Substitutions in a minibinder against a bacterial isochorismatase-like protein

The target was an isochorismatase-like domain-containing protein from bacteria.

Target sequence: MDGDRPRAADHWQISRETAALIVVDMQNIWVHPRGTRYLPMSEEIIPKIQGLVAACRRSRVPVIYLYTTKRKDLADVGVFADLKPESHRVDDPWSNFEGTPGAEVYEGIKPEPDDIVIKKFRYSGFYGTQLENILRKLGRDAIAISGVATNVCCDSTARDGAMRDFKVIFLSDCNAAFSPEEQETTLKNFSKHFGLVMDSQEFISRVSR

Starting binder sequence: MSDDDSDSDRREAWLRRMVGHMERRVSEFVDELDNPSEEDAEIVERLFAERHEDVEENPELRREVEEKREEIRRRLSS

The two are predicted to dock like this:
């Protein structure tokens, strides 16, 4: 009977007129088995994200891809280069160095011409980018979060969006992490303090009406 | 069942799915190779080493991962 009683944030208008979809960092470095940081649980979310993106496009919900690259001199990585020095091995084409296969969005979910694509250089898609300005111009005050990794770029983007007064929906079956603890704890904390957690089928239902 | 036991069961199910996805994709990757290179073998070893660490506290699953690792090594050598 959960569907028959009011829920937290029931007054949020999550619809094709109010929402945008954010696809975070679905790039070969994490999603392709050759990738230097391959994330096996991405296998479960790829078909979910494919369905999600198709449904959003049909309903004219903006689809915004976030992706990240790094320069070979690491000038755009900053102090984070110091935290994982092995991950910045020079000239690995399956890391996310600019212009390499590893930096490309996974073939099965590439953006279409009408989609919005934003390069970012930190974990949050809002930090140092035009994401907020674009969302406000498009009149979108609800954002759905999908992609990788749950507890890093997805969480940083989701929490940053919440602190900017966006109505944030973390899509529980459309993000992936390297451990079950990171996956579960991120979603649990988000639902308690920052916004909504729902699966992609529920989100699609709301925006397809 | 206690919350701790239920959490342990969920963690194990998650790990088994994760390992299964990795093993399937590695098997597919190897099946597509005409002449496996030293780089290809290094990629495979990295993927298994990461999974072995991920299942460190689960002896049965750790053994299963190592058995699959040895199977894939033999396929790369043939």
């Amino acid at each position: 009977m959960d569907g028959d009683r009011p829920r937290a944030a029931d007054h949020w208008q999550i619809s094709r007129e109010t929402a945008a979809l954010i696809v975070v960092d679905m790039q070969n470095i994490w999603v392709h088995p050759r990738g230097t940081r391959y994330l096996p649980m991405s296998e479960e979310i790829i078909p979910k994200i494919q369905g999600l993106v198709a449904a959003c496009r049909r309903s004219r919900v903006p689809v915004i891809y976030l992706y990240t690259t790094k320069r070979k001199d690491l000038a755009d990585v900053g102090v984070f280069a110091d935290l994982k020095p092995e991950s910045h091995r020079v000239d690995d084409p399956w890391s996310n160095f600019e212009g390499t296969p590893g930096a490309e969005v996974y073939e099965g979910i590439k953006p279409e011409p009408d989609d919005i694509v934003i390069k970012k250089f930190r974990y949050s898609g809002f930090y140092g980018t035009q994401l907020e300005n674009i969302l406000r111009k498009l009149g979108r005050d609800a954002i759905a979060i999908s992609g990788v990794a749950t507890n890093v770029c997805c969480d940083s983007t989701a929490r940053d969006g919440a602190m900017r007064d966006f109505k944030v929906i973390f899509l529980s079956d459309c993000n992936a992490a390297f451990s079950p603890e990171e996956q579960e704890t991120t979603l649990k904390n988000f639902s308690k303090h920052f916004g909504l957690v729902m699966d992609s089928q529920e989100f699609i239902s709301r925006v397809s009406r | 069942m206690s919350d701790d036991d239920s959490d342990s069961d969920r963690r194990e199910a998650w790990l088994r799915r994760m390992v299964g996805h990795m093993e399937r994709r590695v098997s597919e990757f190897v099946d597509e190779l005409d002449n496996p290179s030293e780089e290809d073998a290094e990629i495979v070893e990295r993927l298994f080493a990461e999974r072995h660490e991920d299942v460190e506290e689960n002896p049965e699953l750790r053994r299963e991962v190592e058995e699959k690792r040895e199977e894939i090594r033999r396929r790369l050598s043939s």

Nothing was measured, and every structure and outcome described here is a computed prediction.

Mutant R10T+R24Y was predicted to lower affinity sharply. Both positions lay in the binder's first helix, where R10 had grazed target E184 and R24 had formed a salt bridge with target E43. The mutant could not be placed reliably on the target. Each substitution removed a positive charge near a glutamate, but neither could be singled out as the cause, and the starting design remained the parent sequence.

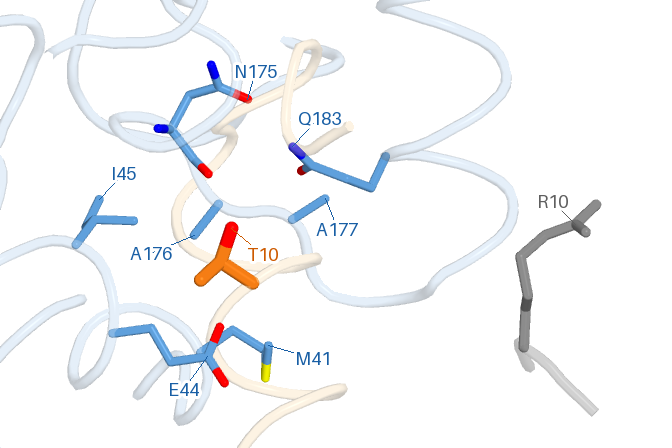
R10T overlaid on the parent's pose near target M41, E44 and A177, with the old side chain gray, the new one orange and target residues blue. Here and below, any dashes link polar atoms that lie close in one sampled model; the description keeps to bonds found in a majority of the models.

The I43V+L47M mutant looked like a step backward in predicted binding. In the binder's second helix, I43 had brushed target P33 and R34, whereas the shorter valine reached only R34. L47 had rested against target Y38, but methionine made only slight contact with P33. Thinner packing against this target loop may have outweighed a new salt bridge between binder R46 and target D92.

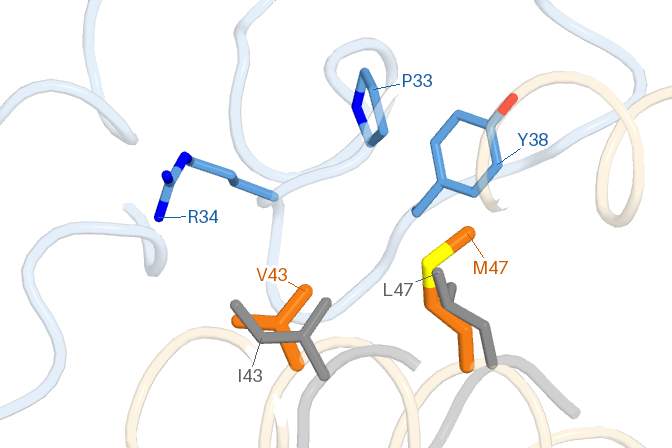
I43V and L47M beside target P33, R34 and Y38.

The W14F+R25L mutant was expected to bind far more weakly than the parent sequence. In the first helix, W14 had covered target M41, F178, S179 and P180, while R25 had lain against target P33 and paired with E43. No dependable complex emerged. A smaller ring at one site and a lost charge at the other were both plausible causes.

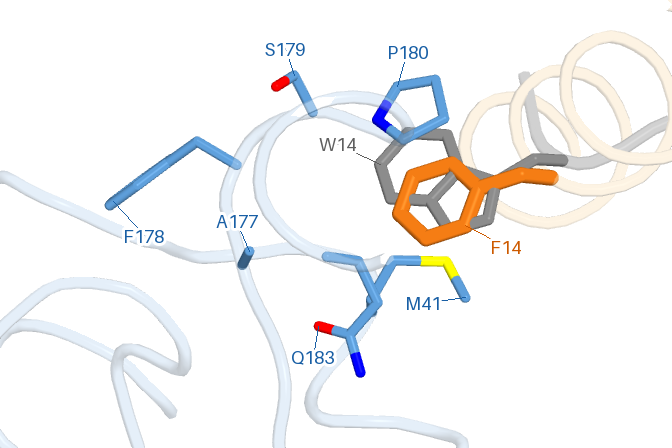
W14F with target M41, F178, S179 and P180.

With M22V+R25I, binding was expected to stay about level with the parent sequence. Valine kept the contact that M22 had made with target P40. Isoleucine gave up the salt bridge but stayed against target P33 and E43 and added Y38. Elsewhere, binder W14 and L15 picked up target A177 and P180, while binder H21 lost P40. The charge at position 25 thus seemed dispensable in this pairing, perhaps because nonpolar contact compensated. The parent was retained.

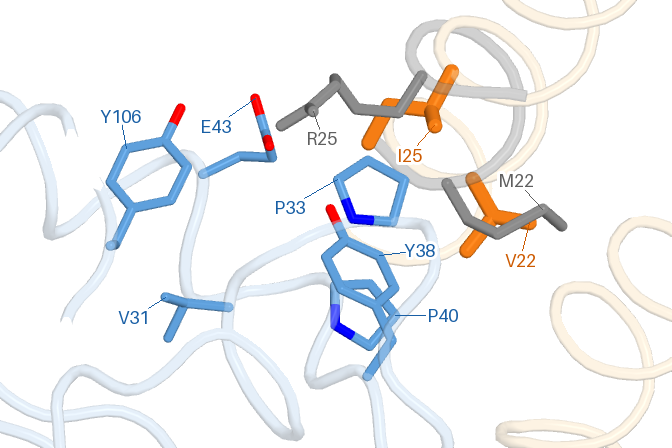
M22V and R25I among target P33, Y38, P40 and E43.

In the prediction, R24E+R51A made the binder hold the target about as well as before. Glutamate at position 24 lost the salt bridge to target E43, and position 51, in the second helix, had no persistent contact as either arginine or alanine. Since even a charge reversal was tolerated, the loss of that bridge alone seemed a poor explanation for R10T+R24Y.

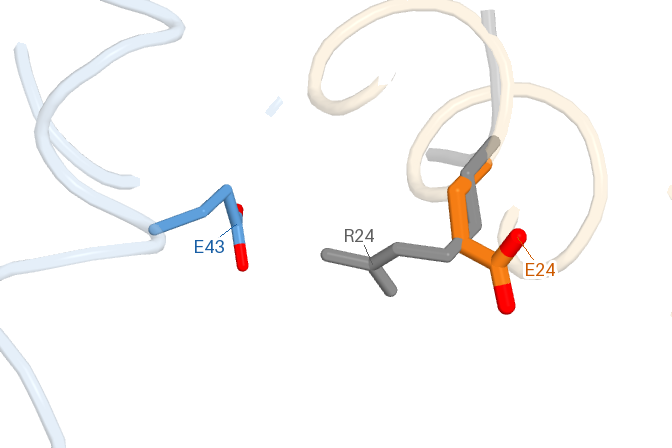
R24E near target E43.

Mutant R25L+R51L was computed to be strongly affinity-lowering. R25 had engaged target P33 and E43, R51 had made no lasting contact, and the mutant found no reliable placement. Both mutants containing R25L had now fared badly, which cast suspicion on that leucine, although it was never tried alone. Isoleucine had been tolerated there alongside M22V, so shape or context probably mattered more than charge.

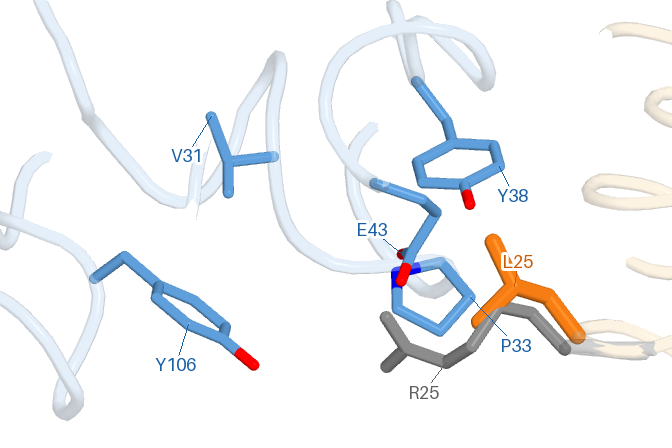
R25L overlaid on the parent's pose near target P33, Y38 and E43.

The H21D+I43Y mutant looked like a large setback for predicted affinity. H21, in the first helix, had lain against target P40, E43 and E44 and formed a hydrogen bond with E44, while binder I43 had lightly met target P33 and R34. The mutant's binding position was left uncertain. Aspartate could have been repelled by the glutamates, and tyrosine could have crowded the loop.

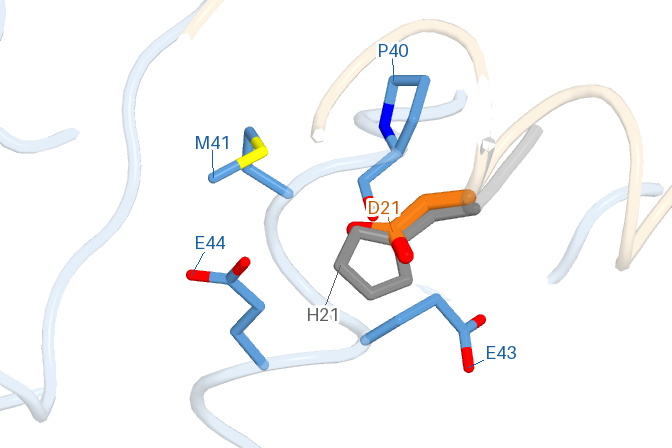
H21D overlaid on the parent's pose beside target P40, E43 and E44.

The F29L+L47V mutant was predicted to bind more strongly than the parent sequence. Leucine at position 29, in the first helix, lay against target R34 as phenylalanine had. Valine at 47 traded firm contact with target Y38 for glancing contact with P33 and Y38. Elsewhere, binder L15 reached target P180 and binder R46 paired with target D92. The smaller side chains may have let the helices settle differently, though the local contacts did not explain the gain. This mutant became the parent sequence.

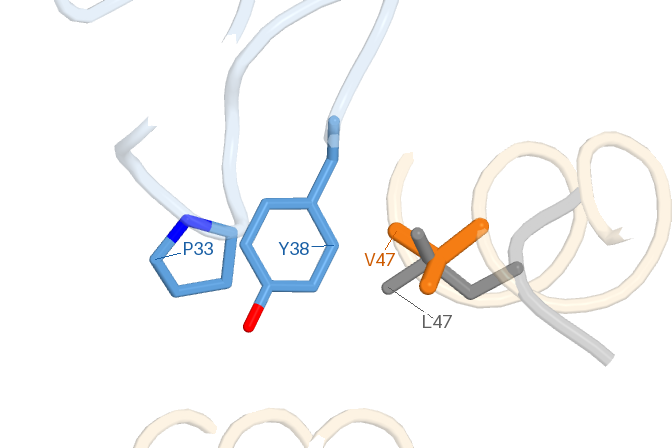
L47V beside target P33 and Y38.

With W14L+V47M, binding was expected to fall steeply. W14 had spanned target M41 and the stretch from A177 to P180, whereas leucine met only M41, P180 and Q183. Methionine at 47 made firmer contact with target Y38 than valine had, but the binder shifted, and its L15 and R17 lost packing with target P180 and E44. Leucine was probably too small to replace the broad indole ring, although V47M may have contributed.

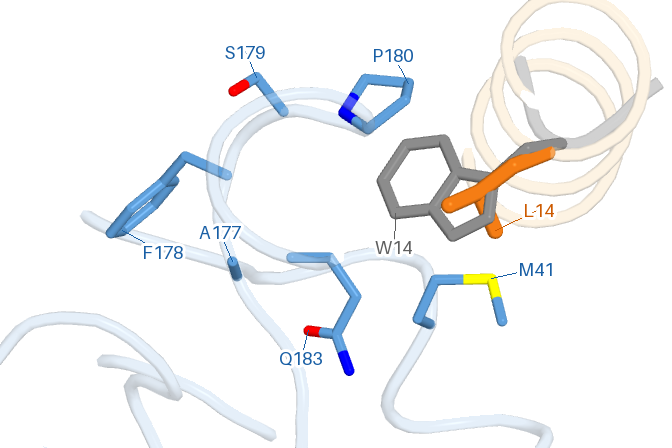
W14L with target M41, A177, F178, S179, P180 and Q183.

R10S+H21L made the binder hold the target less well in the prediction. In this parent, R10 had formed a salt bridge with target E184, which serine lost. Leucine at 21 stayed against target E43 and E44 and exchanged P40 for M41, but could not supply the hydrogen bond to E44. Binder R11 also switched its salt bridge from target E184 to E181. A nonpolar side chain beside the glutamates was one plausible cost.

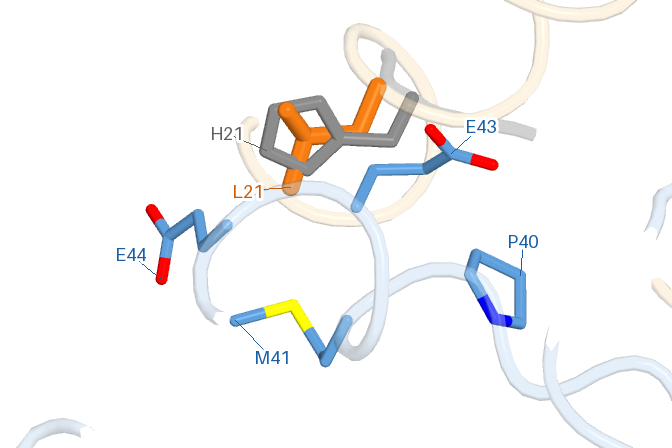
H21L among target P40, M41, E43 and E44.

Mutant R10N+R11K was predicted to roughly preserve affinity. Both arginines, early in the first helix, had paired with target E184, and R11 had also rested against P180 and E181. Asparagine made no persistent contact, lysine only skimmed P180 and E181, and binder L15 left P180. The E184 bridges therefore seemed to add little, as is common for exposed ion pairs, which pointed toward H21L in the preceding mutant. The parent was unchanged.

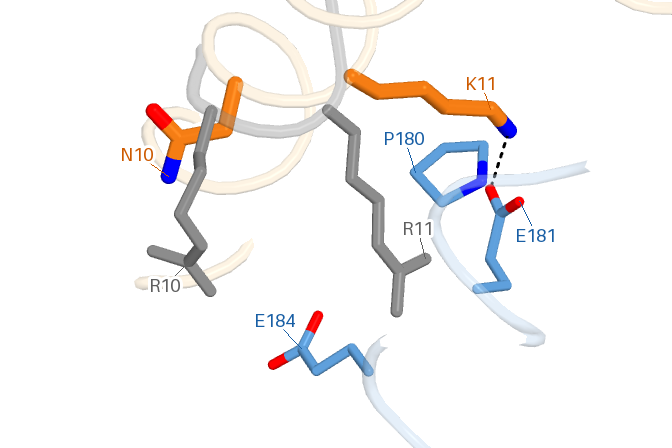
R10N and R11K near target P180, E181 and E184.

The R10N+L15I mutant looked like a loss in modelled binding. Asparagine again gave up target E184, while isoleucine kept the contact that L15 had made with target P180. Binder R11, R17 and R46 lost interactions with target E184, M41 and D92, respectively. Because R10N had been tolerated alongside R11K, L15I was the likelier culprit, possibly because branching next to the backbone suited this helical position less well.

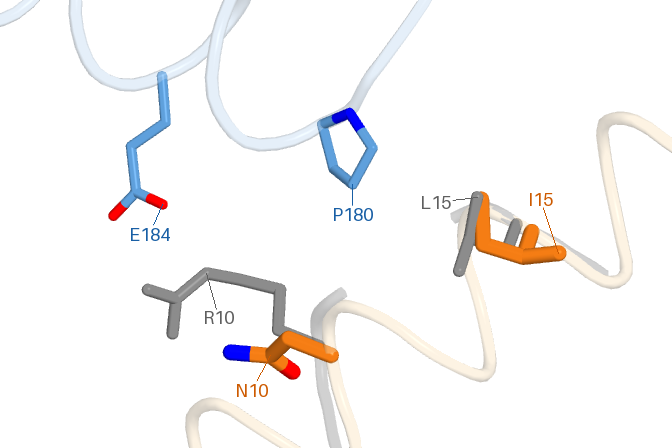
R10N and L15I near target P180 and E184.

The D40Y+V47W mutant was expected to bind much more weakly than the parent sequence. Binder D40, in the second helix, had formed a salt bridge with target R34. Tyrosine made no lasting contact, and binder E39 took over the pairing. Tryptophan at 47 met target P40 instead of P33 and Y38, while binder R11 and L15 lost contacts at the other end of the interface. The bulky rings may have disturbed the overall fit.

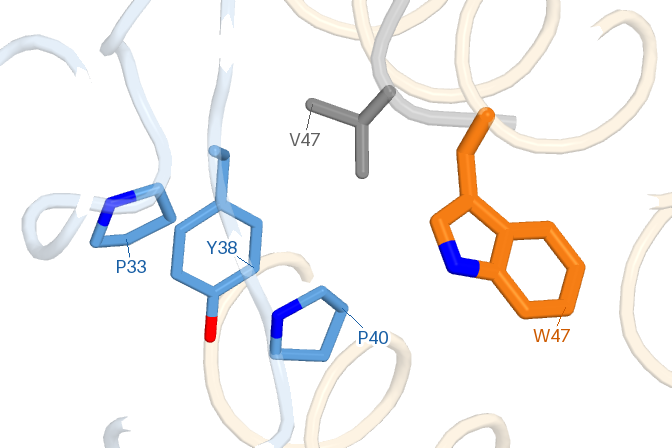
V47W with target P33, Y38 and P40.

With W14L+R46T, binding was expected to decrease greatly. Besides shrinking the tryptophan that covered target M41 and A177 to P180, this removed an arginine that had hydrogen-bonded to the backbone of target R34, lain against T36 and paired with D92. Threonine was probably too short to do the same. No trustworthy complex was obtained. Every mutant lacking W14 had now fared very poorly, though always with a second substitution.

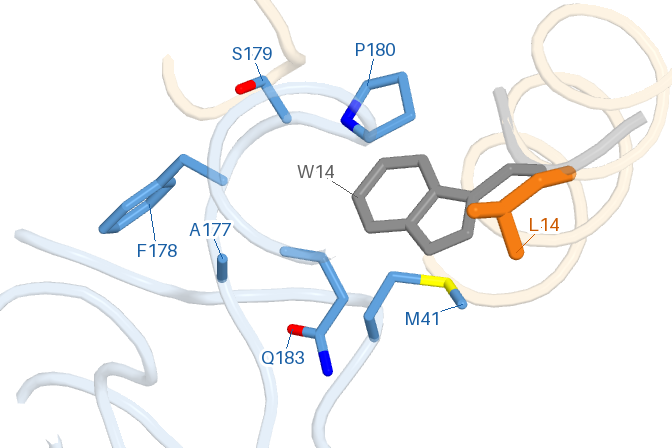
W14L overlaid on the parent's pose near target M41, F178, S179 and P180.

M22A+R25Y made the binder far worse at engaging the target in the prediction. M22 had contacted target P40, and R25 had contacted P33 and E43. The mutant could not be positioned with any certainty. Given the tolerance of M22V+R25I, alanine may have been too small to cover the proline, or tyrosine too bulky for the space beside the loop.

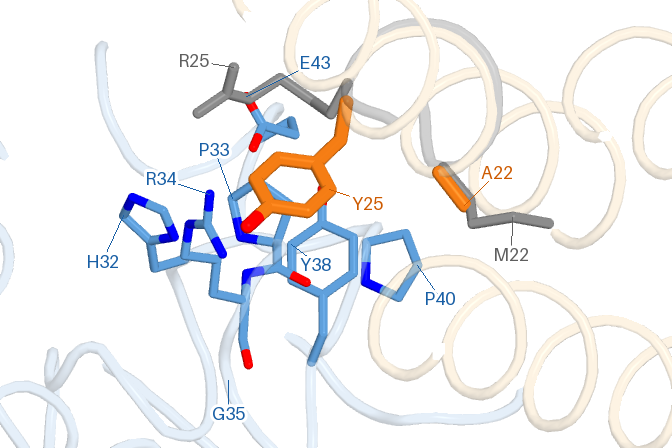
M22A and R25Y overlaid on the parent's pose near target P33, Y38, P40 and E43.

Mutant V47L+E53K was predicted to enhance affinity. Restoring leucine turned valine's glancing contacts into firm packing against target Y38. Position 53, also in the second helix, had no persistent target contact before or after. Binder M22 gained target Y38 and binder R51 gained P40, while binder R11 moved its bridge from target E184 to E181 and L15 left P180. Fuller nonpolar coverage of Y38 and P40 may have helped, as might the added positive charge near an acidic site. This mutant became the parent sequence.

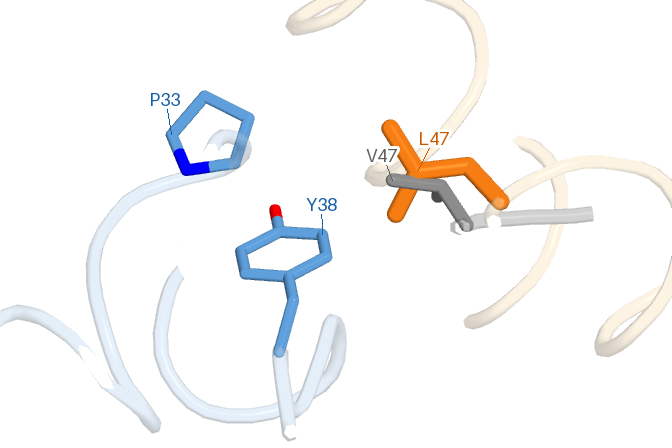
V47L beside target P33 and Y38.

The M18A+S37T mutant looked like a wash in predicted binding. M18, in the first helix, had touched target P40 and M41. Alanine kept only M41, which binder R17 now also reached, perhaps offsetting the loss. Position 37, in a binder loop, made no lasting contact with either side chain. The substitutions were not carried forward.

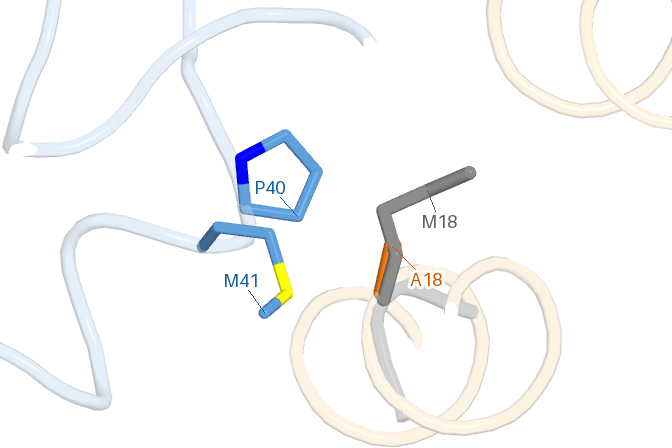
M18A beside target P40 and M41.

The E60D+E70R mutant was expected to bind on par with the parent sequence. Both positions lay in the binder's third helix and had no persistent contact with the target before or after, which presumably explained why even a charge reversal made little difference. The parent was kept.

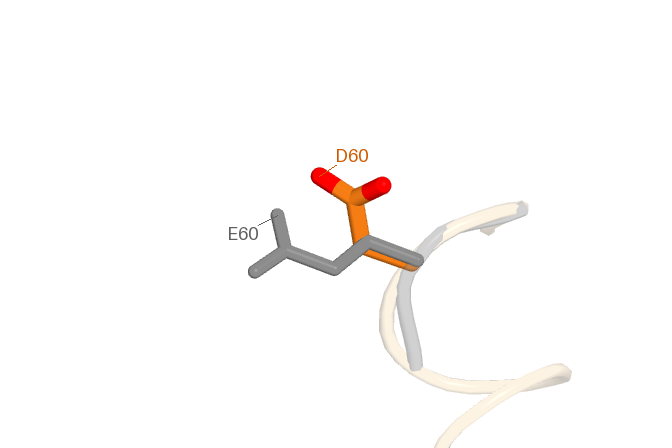
E60D, with no target residue close enough to be drawn.

The best design overall was the V47L+E53K mutant. Because position 47 had returned to leucine, it differed from the start only by F29L+E53K. Its modelled interface was confident and its predicted binding far better than the start's, although neither substitution was tested alone.

Final binder sequence: MSDDDSDSDRREAWLRRMVGHMERRVSELVDELDNPSEEDAEIVERLFAERHKDVEENPELRREVEEKREEIRRRLSS

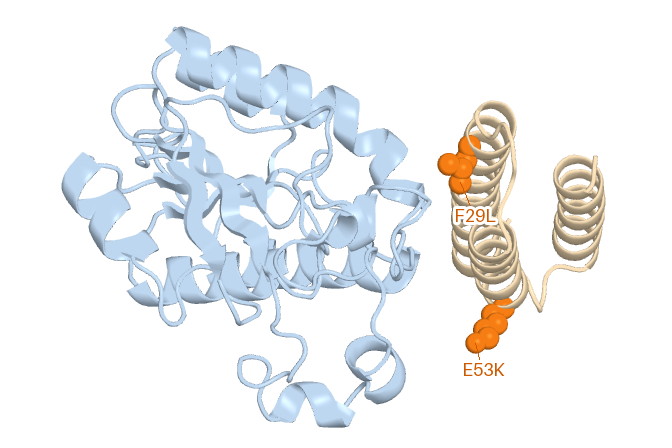
The final complex, with the target pale blue, the binder pale orange and the side chains that differ from the start as orange spheres.

Taken together, the predictions favored a broad tryptophan at binder position 14, over target M41 and F178 to P180, and a hydrogen-bonding histidine at 21, beside target E43 and E44. They favored medium-sized nonpolar residues at 22 and 47 to cover target P40 and Y38, and leucine at 29 against target R34. Position 25 suited arginine, or isoleucine when paired with V22. The best design also kept binder D40 paired with target R34, binder I43 against the same arginine, and binder R46 hydrogen-bonded to the backbone of target R34 and G35. Positions 10, 11, 18 and 24 each tolerated at least one replacement, as did the sampled third-helix sites.

With the caution that substitutions always came in pairs, the predictions argued against smaller residues at 14, aspartate or leucine at 21, leucine or tyrosine at 25, methionine at 47, and large aromatic rings at 40, 43 or 47. Overall, they favored well-fitted packing over additional salt bridges at the edge of the interface.